Substitutions in a minibinder against ribosome-binding factor A

The target is ribosome-binding factor A from an Anaerolineae bacterium.

Target sequence: MSTRRQLRVAELLQRELAQMVTFELRDPRLALVTITRARVSPDLRYANIYFTTLGDQTETAEAVEALTSATSFMRRELGKRTDLRYVPDLSFHLDEGLVESRRINELLDALVIDDDDDAALAEDDDQDSTVDEE

Starting binder: SERLRRIYYDKAKEVAEKAGDPKLINAFKEYAEAYKKDPGPPEALRLLKKFREEYKKYIAEQEKKNQ

The two are predicted to dock like this:
Amino acid sequence: MSTRRQLRVAELLQRELAQMVTFELRDPRLALVTITRARVSPDLRYANIYFTTLGDQTETAEAVEALTSATSFMRRELGKRTDLRYVPDLSFHLDEGLVESRRINELLDALVIDDDDDAALAEDDDQDSTVDEE
Amino acid sequence: SERLRRIYYDKAKEVAEKAGDPKLINAFKEYAEAYKKDPGPPEALRLLKKFREEYKKYIAEQEKKNQ
Repeated sequence: MSTRRQLRVAELLQRELAQMVTFELRDPRLALVTITRARVSPDLRYANIYFTTLGDQTETAEAVEALTSATSFMRRELGKRTDLRYVPDLSFHLDEGLVESRRINELLDALVIDDDDDAALAEDDDQDSTVDEE
Repeated sequence: SERLRRIYYDKAKEVAEKAGDPKLINAFKEYAEAYKKDPGPPEALRLLKKFREEYKKYIAEQEKKNQ
């Protein structure tokens, strides 16, 4: 169960890191990455940062390498942009809590790469009650 | 879910617009048209995959220019 402070720091981290990844880091391996959420430890020393990516498995691995390589830079920027007394250590994880994410990635991986126009039927028909989240 | 499909759509749009590359913009437009009609069917997913492949080509071209 997260405290109000953990939630506020997590929200701050998600916003600032999303801005850096989307608009400021110029590494092409991060171009397809979206920071989706963050979770911070109770002592505020560690943060798990979750992301999804439009890329395939190979590009996802490259994105993790790029995020890892940029961690020191991002922590320095967080220290400049926030009032945190201690910037948490960052760990980046693919957001597997999105059940649909696995299903869509499986469909994308199953499609023929070339100019094959036959639509492999996606089981992802018009979802009836797709609420925006939870 | 609708949320994930929206995230992919928004990212594809952003990437195409930032690149300004005509091939990427065209691939996104085809995907966007199918997405707006019905974001769930195989056509939208197929065009998203085609967009991903065009993006890989664009990045390879950019890396060549930067060397």

All structures and outcomes here are computed predictions, and none has been tested by experiment.

1. In the starting binder, our first incumbent, Ala12 and Glu14 of helix 1 graze target Leu54 and Thr22, respectively. Is the A12L/E14L mutant predicted to bind more strongly? Prediction: No, it appears to bind far more weakly. It has no reliable placement on the target. Added bulk or lost charge may disturb the helix, but neither substitution can be singled out.

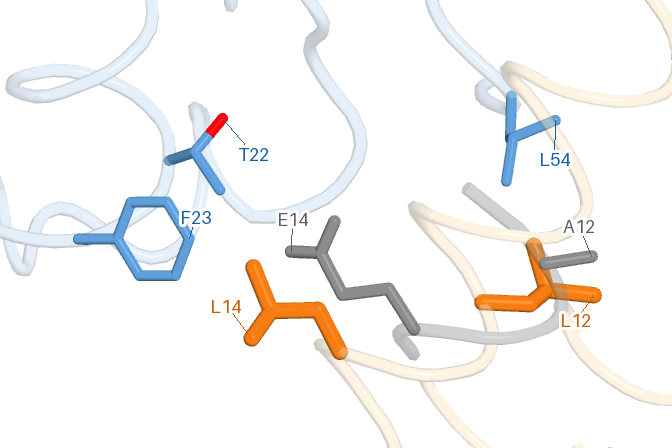
A12L/E14L near target Thr22, Phe23 and Leu54, with old side chains in gray, new ones in orange and target residues in blue. Here and below, any dashes link polar atoms that lie close in one sampled model; the discussion ignores those that don't recur across predictions.

2. Binder Asp38, in a loop, has no lasting target contact, while Phe51 in helix 3 rests against target Leu54. Could D38L/F51N boost affinity? Prediction: No, it likely reduces binding sharply. No convincing complex forms, perhaps because a small, polar asparagine covers leucine poorly.

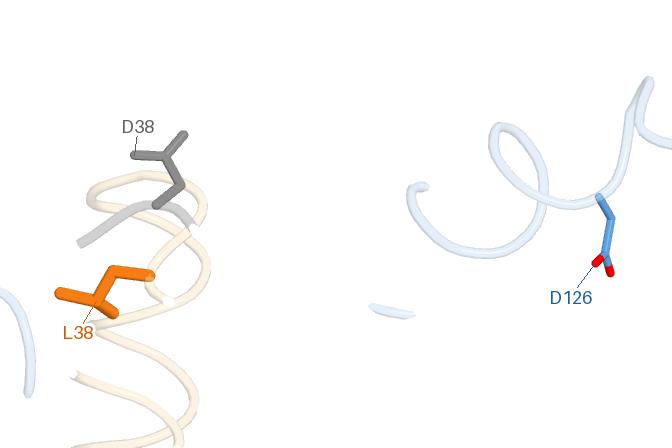
D38L with target Asp126.

3. Binder Arg52, in helix 3, lies against target Leu54 and Leu108 and hydrogen-bonds to the Leu54 backbone. How does D38N/R52A, which also alters the loop aspartate, compare with the incumbent? Prediction: It probably falls far short. Its placement is uncertain. Alanine offers neither arginine's reach nor its side-chain hydrogen bond, a plausible cause.

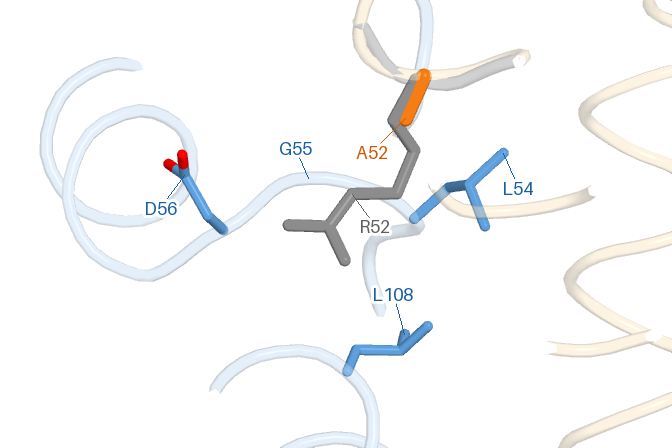
R52A overlaid on the incumbent's pose, with target Leu54, Gly55, Asp56 and Leu108.

4. In binder helix 1, Arg3 brushes target Asp132, while Lys11 leans on target Leu32 and hydrogen-bonds to the Val33 backbone. Does the binder bind better with R3S/K11I? Prediction: No, much worse. No dependable binding mode emerges, possibly because isoleucine's side chain cannot donate that hydrogen bond.

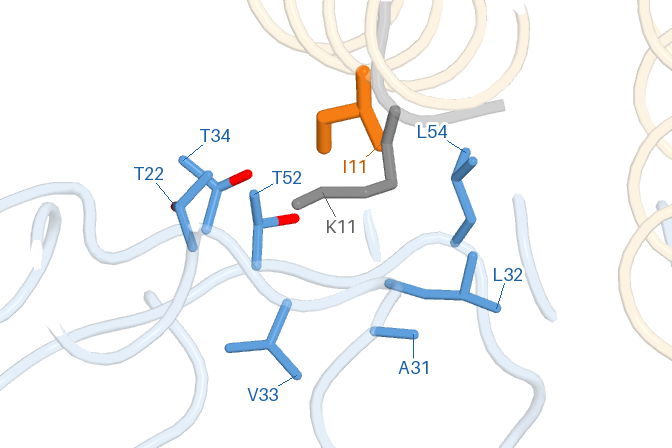
K11I with target residues including Leu32, Val33 and Leu54.

5. Neither the binder's terminal Ser1 nor Lys50 in helix 3 consistently touches the target. Is S1I/K50R predicted to strengthen binding? Prediction: No, it appears to weaken it. The mutant cannot be placed with confidence, and the earlier contacts do not explain why.

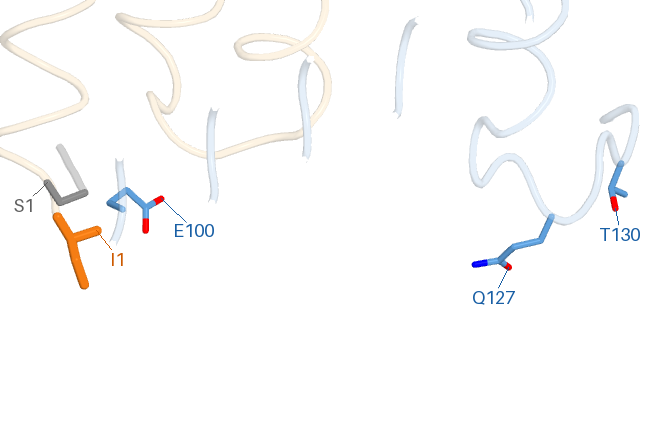
S1I with target Glu100, Gln127 and Thr130.

6. D38T/F51Y changes the binder's loop aspartate and adds a hydroxyl to the ring that meets target Leu54. Could it raise affinity? Prediction: No, it likely lowers it greatly. The bound arrangement is unresolved. A hydroxyl may be costly to bury beside leucine, though the loop substitution could contribute.

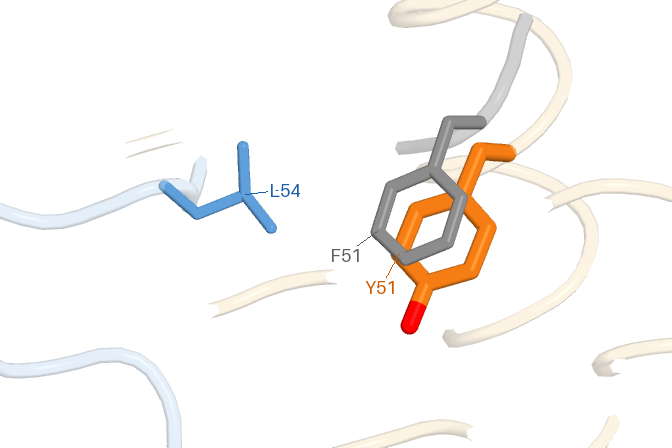
F51Y with target Leu54.

7. In binder helix 3, Leu45 skims target Ile104, Leu108 and Leu111, and Phe51 contacts target Leu54. How does L45E/F51W fare against the incumbent? Prediction: It probably outperforms it by a wide margin, and it becomes the incumbent. Trp51 spans target Leu32 and Leu54, while Glu45 makes no persistent contact. The binder shifts: its Arg3 gains target Leu98, its Leu4 trades target Ser101 for Thr52 and Val99, and its Pro42 leaves target Ala122. The larger ring may cover the leucine pair more fully, and glutamate may suit an exposed site, but their contributions cannot be separated.

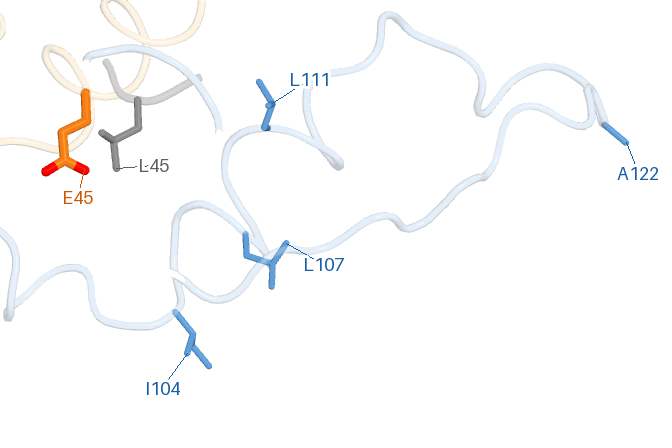
L45E with target Ile104, Leu107, Leu111 and Ala122.

8. In binder helix 3, Arg52 holds target Leu54 through packing and a backbone hydrogen bond, and Lys56 forms a salt bridge with target Asp56. Is binding better with R52M/K56W? Prediction: No, far worse. No trustworthy complex results. Neither replacement is positively charged, so losing both polar links is a likely reason.

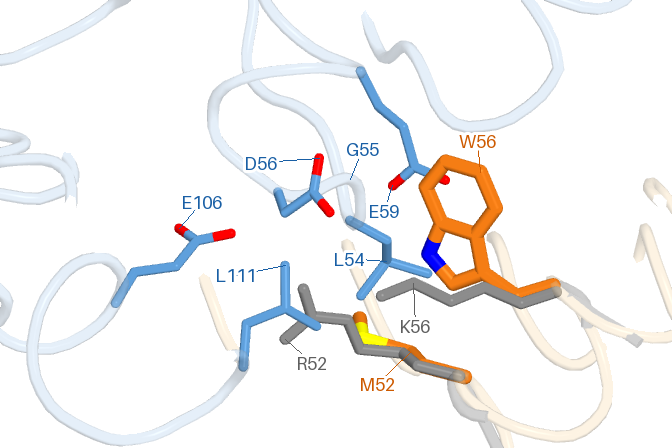
R52M/K56W overlaid on the incumbent's pose, near target Leu54, Asp56 and Glu59.

9. Binder Tyr8, in helix 1, rests on target Leu54. Binder Lys11 now touches both target Leu32 and Leu54 while bonding to the Val33 backbone. Is Y8I/K11Y predicted to bind more tightly? Prediction: No, it appears much weaker. It finds no clear placement. Isoleucine may cover less of the patch, and a rigid tyrosine may not fit where lysine does.

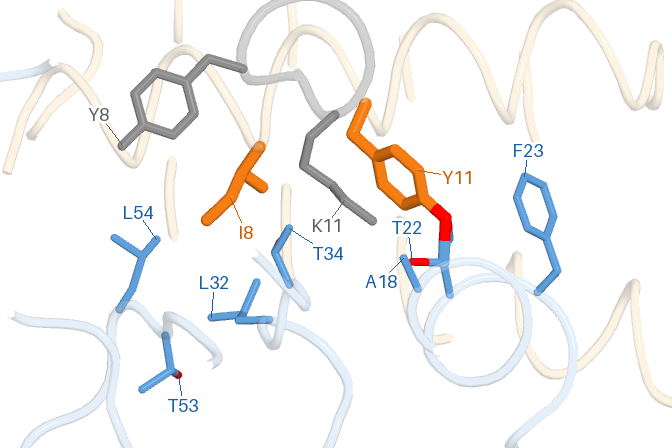
Y8I/K11Y with target residues including Leu32, Thr34 and Leu54.

10. Binder Lys11 and Trp51 both contact target Leu32 and Leu54. Could K11E/W51F boost affinity? Prediction: No, it likely cuts binding steeply. The mutant's position is uncertain. Glutamate cannot donate lysine's hydrogen bond to target Val33, and the smaller ring probably gives up some packing.

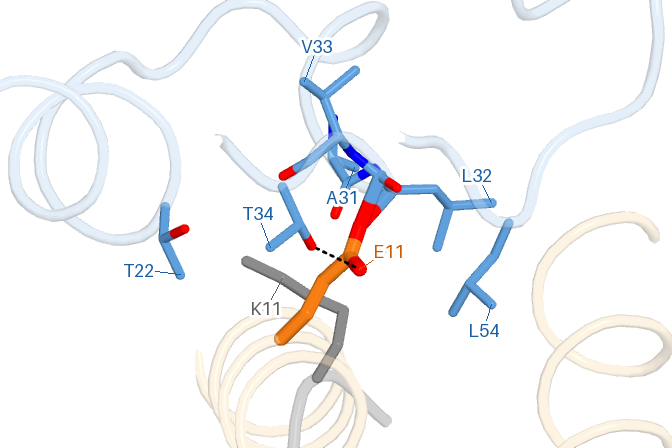
K11E with target residues including Ala31, Leu32 and Val33.

11. Binder Pro41, in a loop, and Ile59, in helix 3, lack stable target contacts. How does P41G/I59R compare with the incumbent? Prediction: It probably outperforms it, and both substitutions are carried forward. Gly41 stays off the interface and Arg59 just reaches target Pro28, so contacts explain little. A more flexible loop or a more polar surface might help.

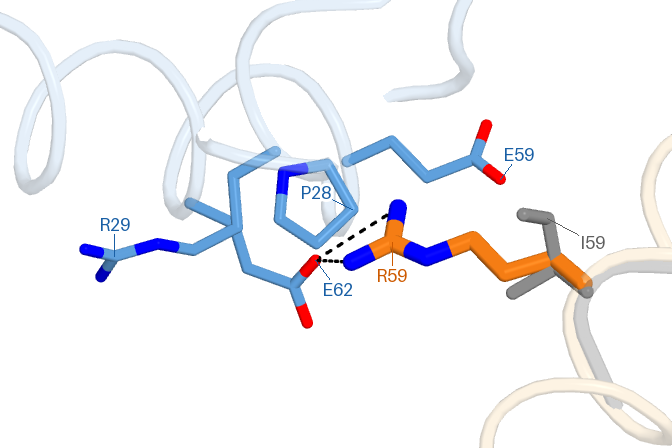
I59R with target Pro28, Arg29, Glu59 and Glu62, the earlier binder overlaid on the mutant's pose.

12. In binder helix 1, Ile7 sits against target Thr34, beside the bond from binder Lys11 to target Val33. Does the binder bind better with I7H/K11M? Prediction: No, much worse. No reliable pose is found. Methionine resembles lysine's stem but lacks its amine, suggesting that packing alone is insufficient, although the more polar histidine may also hurt.

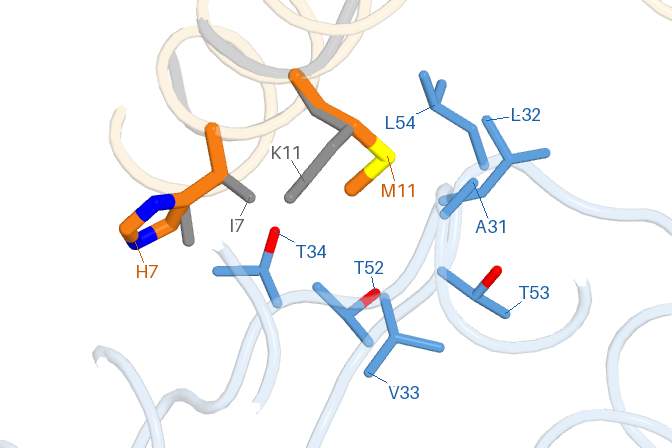
I7H/K11M overlaid on the incumbent's pose, near target Leu32, Val33 and Thr34.

13. Binder Glu45 has no regular target partner, whereas binder Lys56 pairs with target Asp56. Is E45D/K56E predicted to bind more strongly? Prediction: No, it appears to bind more weakly. Asp45 remains unengaged, and Glu56 puts negative charge near target Asp56 and Glu59, probably turning attraction into repulsion.

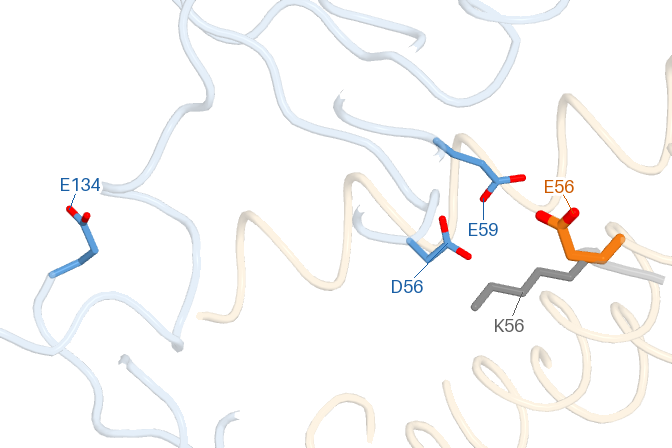
K56E with target Asp56, Glu59 and Glu134.

14. Binder Ser1 now grazes target Leu98, and binder Glu45 lies off the interface. Could S1E/E45L increase affinity? Prediction: No, it likely reduces binding greatly. In a shifted pose, Glu1 meets target Glu100 and Leu45 meets target Leu107. Binder Leu4 gains target Glu100, Ser101 and Ile104, but binder Lys11 loses target Leu54. The restored leucine may draw the binder away from its main patch, and the neighboring glutamates may repel.

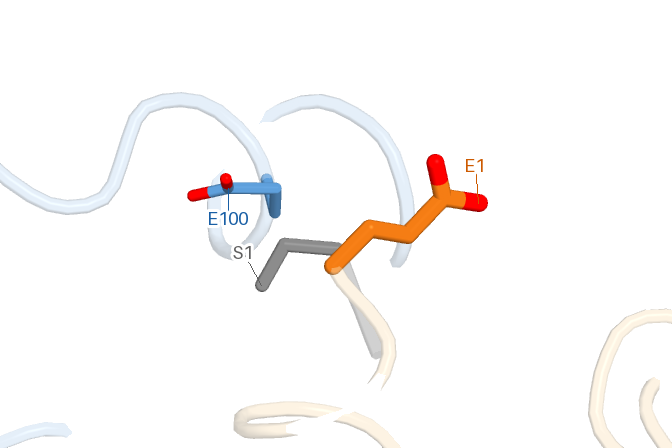
S1E with target Glu100, the earlier binder overlaid on the mutant's pose.

15. Binder Lys11 bonds to the backbone of target Val33, and binder Arg59 brushes target Pro28. How does the charge-preserving K11R/R59K mutant measure up to the incumbent? Prediction: It probably underperforms it badly. Lys59 still brushes Pro28, and Arg11 keeps target Leu32 and Leu54 but bonds to the backbone of target Ala31 instead. That switch suggests that side-chain length and geometry matter beyond charge.

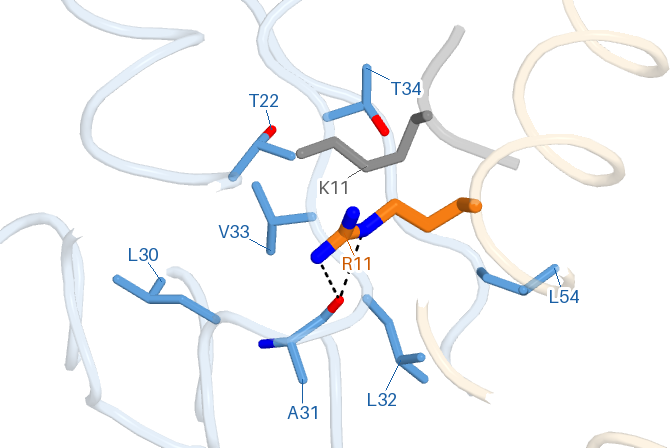
K11R with target residues including Ala31, Leu32, Val33 and Leu54.

16. Binder Ser1 lightly touches target Leu98, and binder Arg3 hydrogen-bonds to the backbone of target Thr36. Is binding better with S1N/R3L? Prediction: No, about the same, so the incumbent stays. The pose shifts, with Asn1 bonding to the Leu98 backbone and Leu3 packing against that same target residue. These contacts may offset the lost bond.

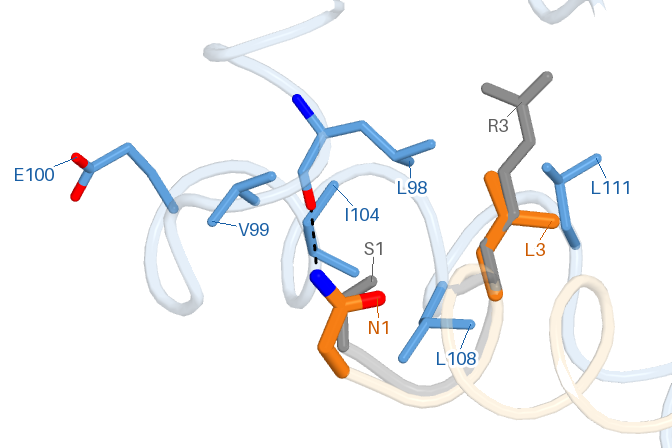
S1N/R3L near target Leu98, Val99 and Glu100, the earlier binder overlaid on the mutant's pose.

17. Binder Ile7 contacts target Thr34, and binder Lys11 engages target Leu32, Val33 and Leu54. Is I7V/K11I predicted to strengthen binding? Prediction: No, it appears far weaker. The complex is poorly defined. As in mutant 4, the missing lysine amine is a likely cause, though the shorter valine could add to the loss.

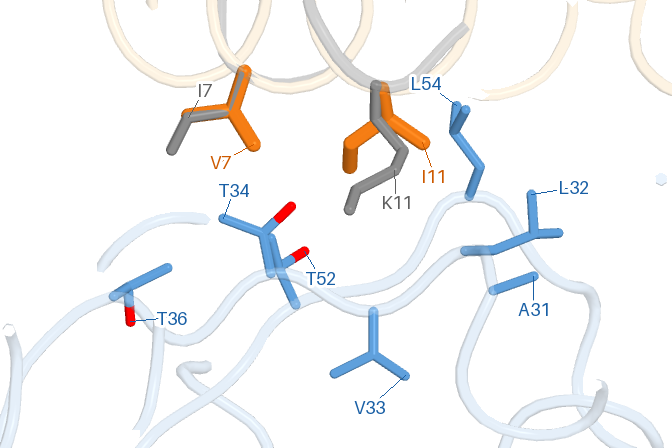
I7V/K11I overlaid on the incumbent's pose, near target Leu32, Val33 and Thr34.

18. Binder Leu4, in helix 1, nestles against target Thr52 and Leu98, while binder Arg59 skims target Pro28. Could L4I/R59H boost affinity? Prediction: No, it likely reduces binding sharply. Ile4 keeps Leu98 but loses Thr52, and His59 has no lasting contact. Branching closer to the backbone may spoil the fit at position 4, though losing arginine's charge could also matter.

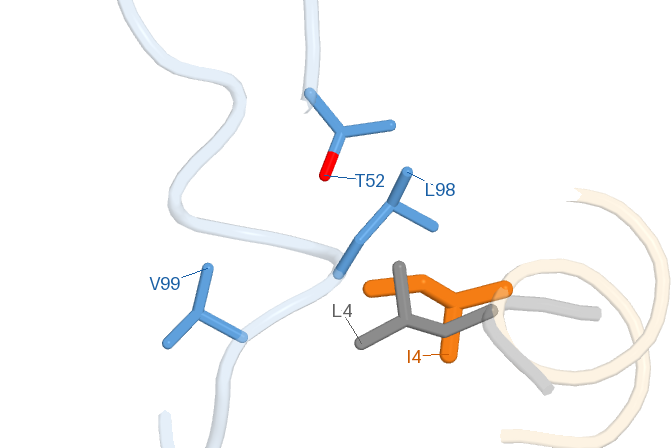
L4I with target Thr52, Leu98 and Val99.

The best design overall is mutant 11, which carries P41G/L45E/F51W/I59R. Its interface is modelled with confidence, and it is predicted to bind far better than the start.

Final binder: SERLRRIYYDKAKEVAEKAGDPKLINAFKEYAEAYKKDPGGPEAERLLKKWREEYKKYRAEQEKKNQ

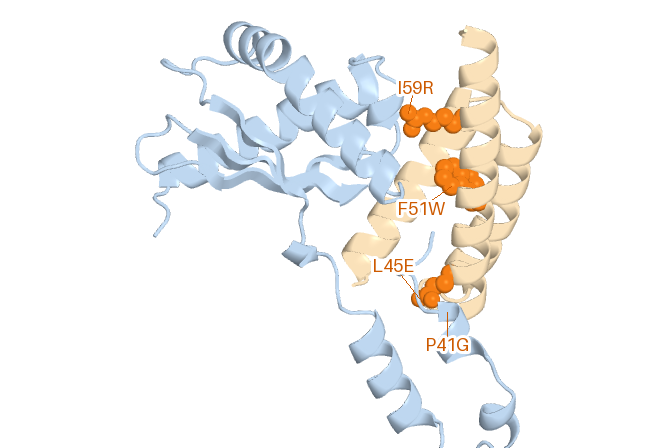
The final complex, with the target in pale blue, the binder in pale orange and the side chains that differ from the start as orange spheres.

The predictions favor a binder that covers target Leu32 and Leu54 using helices 1 and 3. A large aromatic, binder Trp51, spans both leucines, while binder Tyr8 and Leu48 add hydrophobic cover on Leu54 and binder Tyr55 does so on Leu32. Aliphatic side chains extend the interface, with binder Ile7 on target Thr34 and binder Leu4 on target Thr52 and Leu98.

Around this patch, they favor long, positively charged side chains. Binder Arg3, Lys11, Lys18 and Arg52 hydrogen-bond to the backbones of target Thr36, Val33, Thr22 and Leu54, respectively, and binder Lys56 pairs with target Asp56. Arg3 appears replaceable when other contacts compensate.

Because the substitutions come in pairs, advice on any one binder position is an inference. With that caution, the predictions argue against replacing Lys11, even with arginine, putting asparagine or tyrosine at 51, removing Arg52, placing negative charge at 56, using isoleucine at 4 or restoring leucine at 45.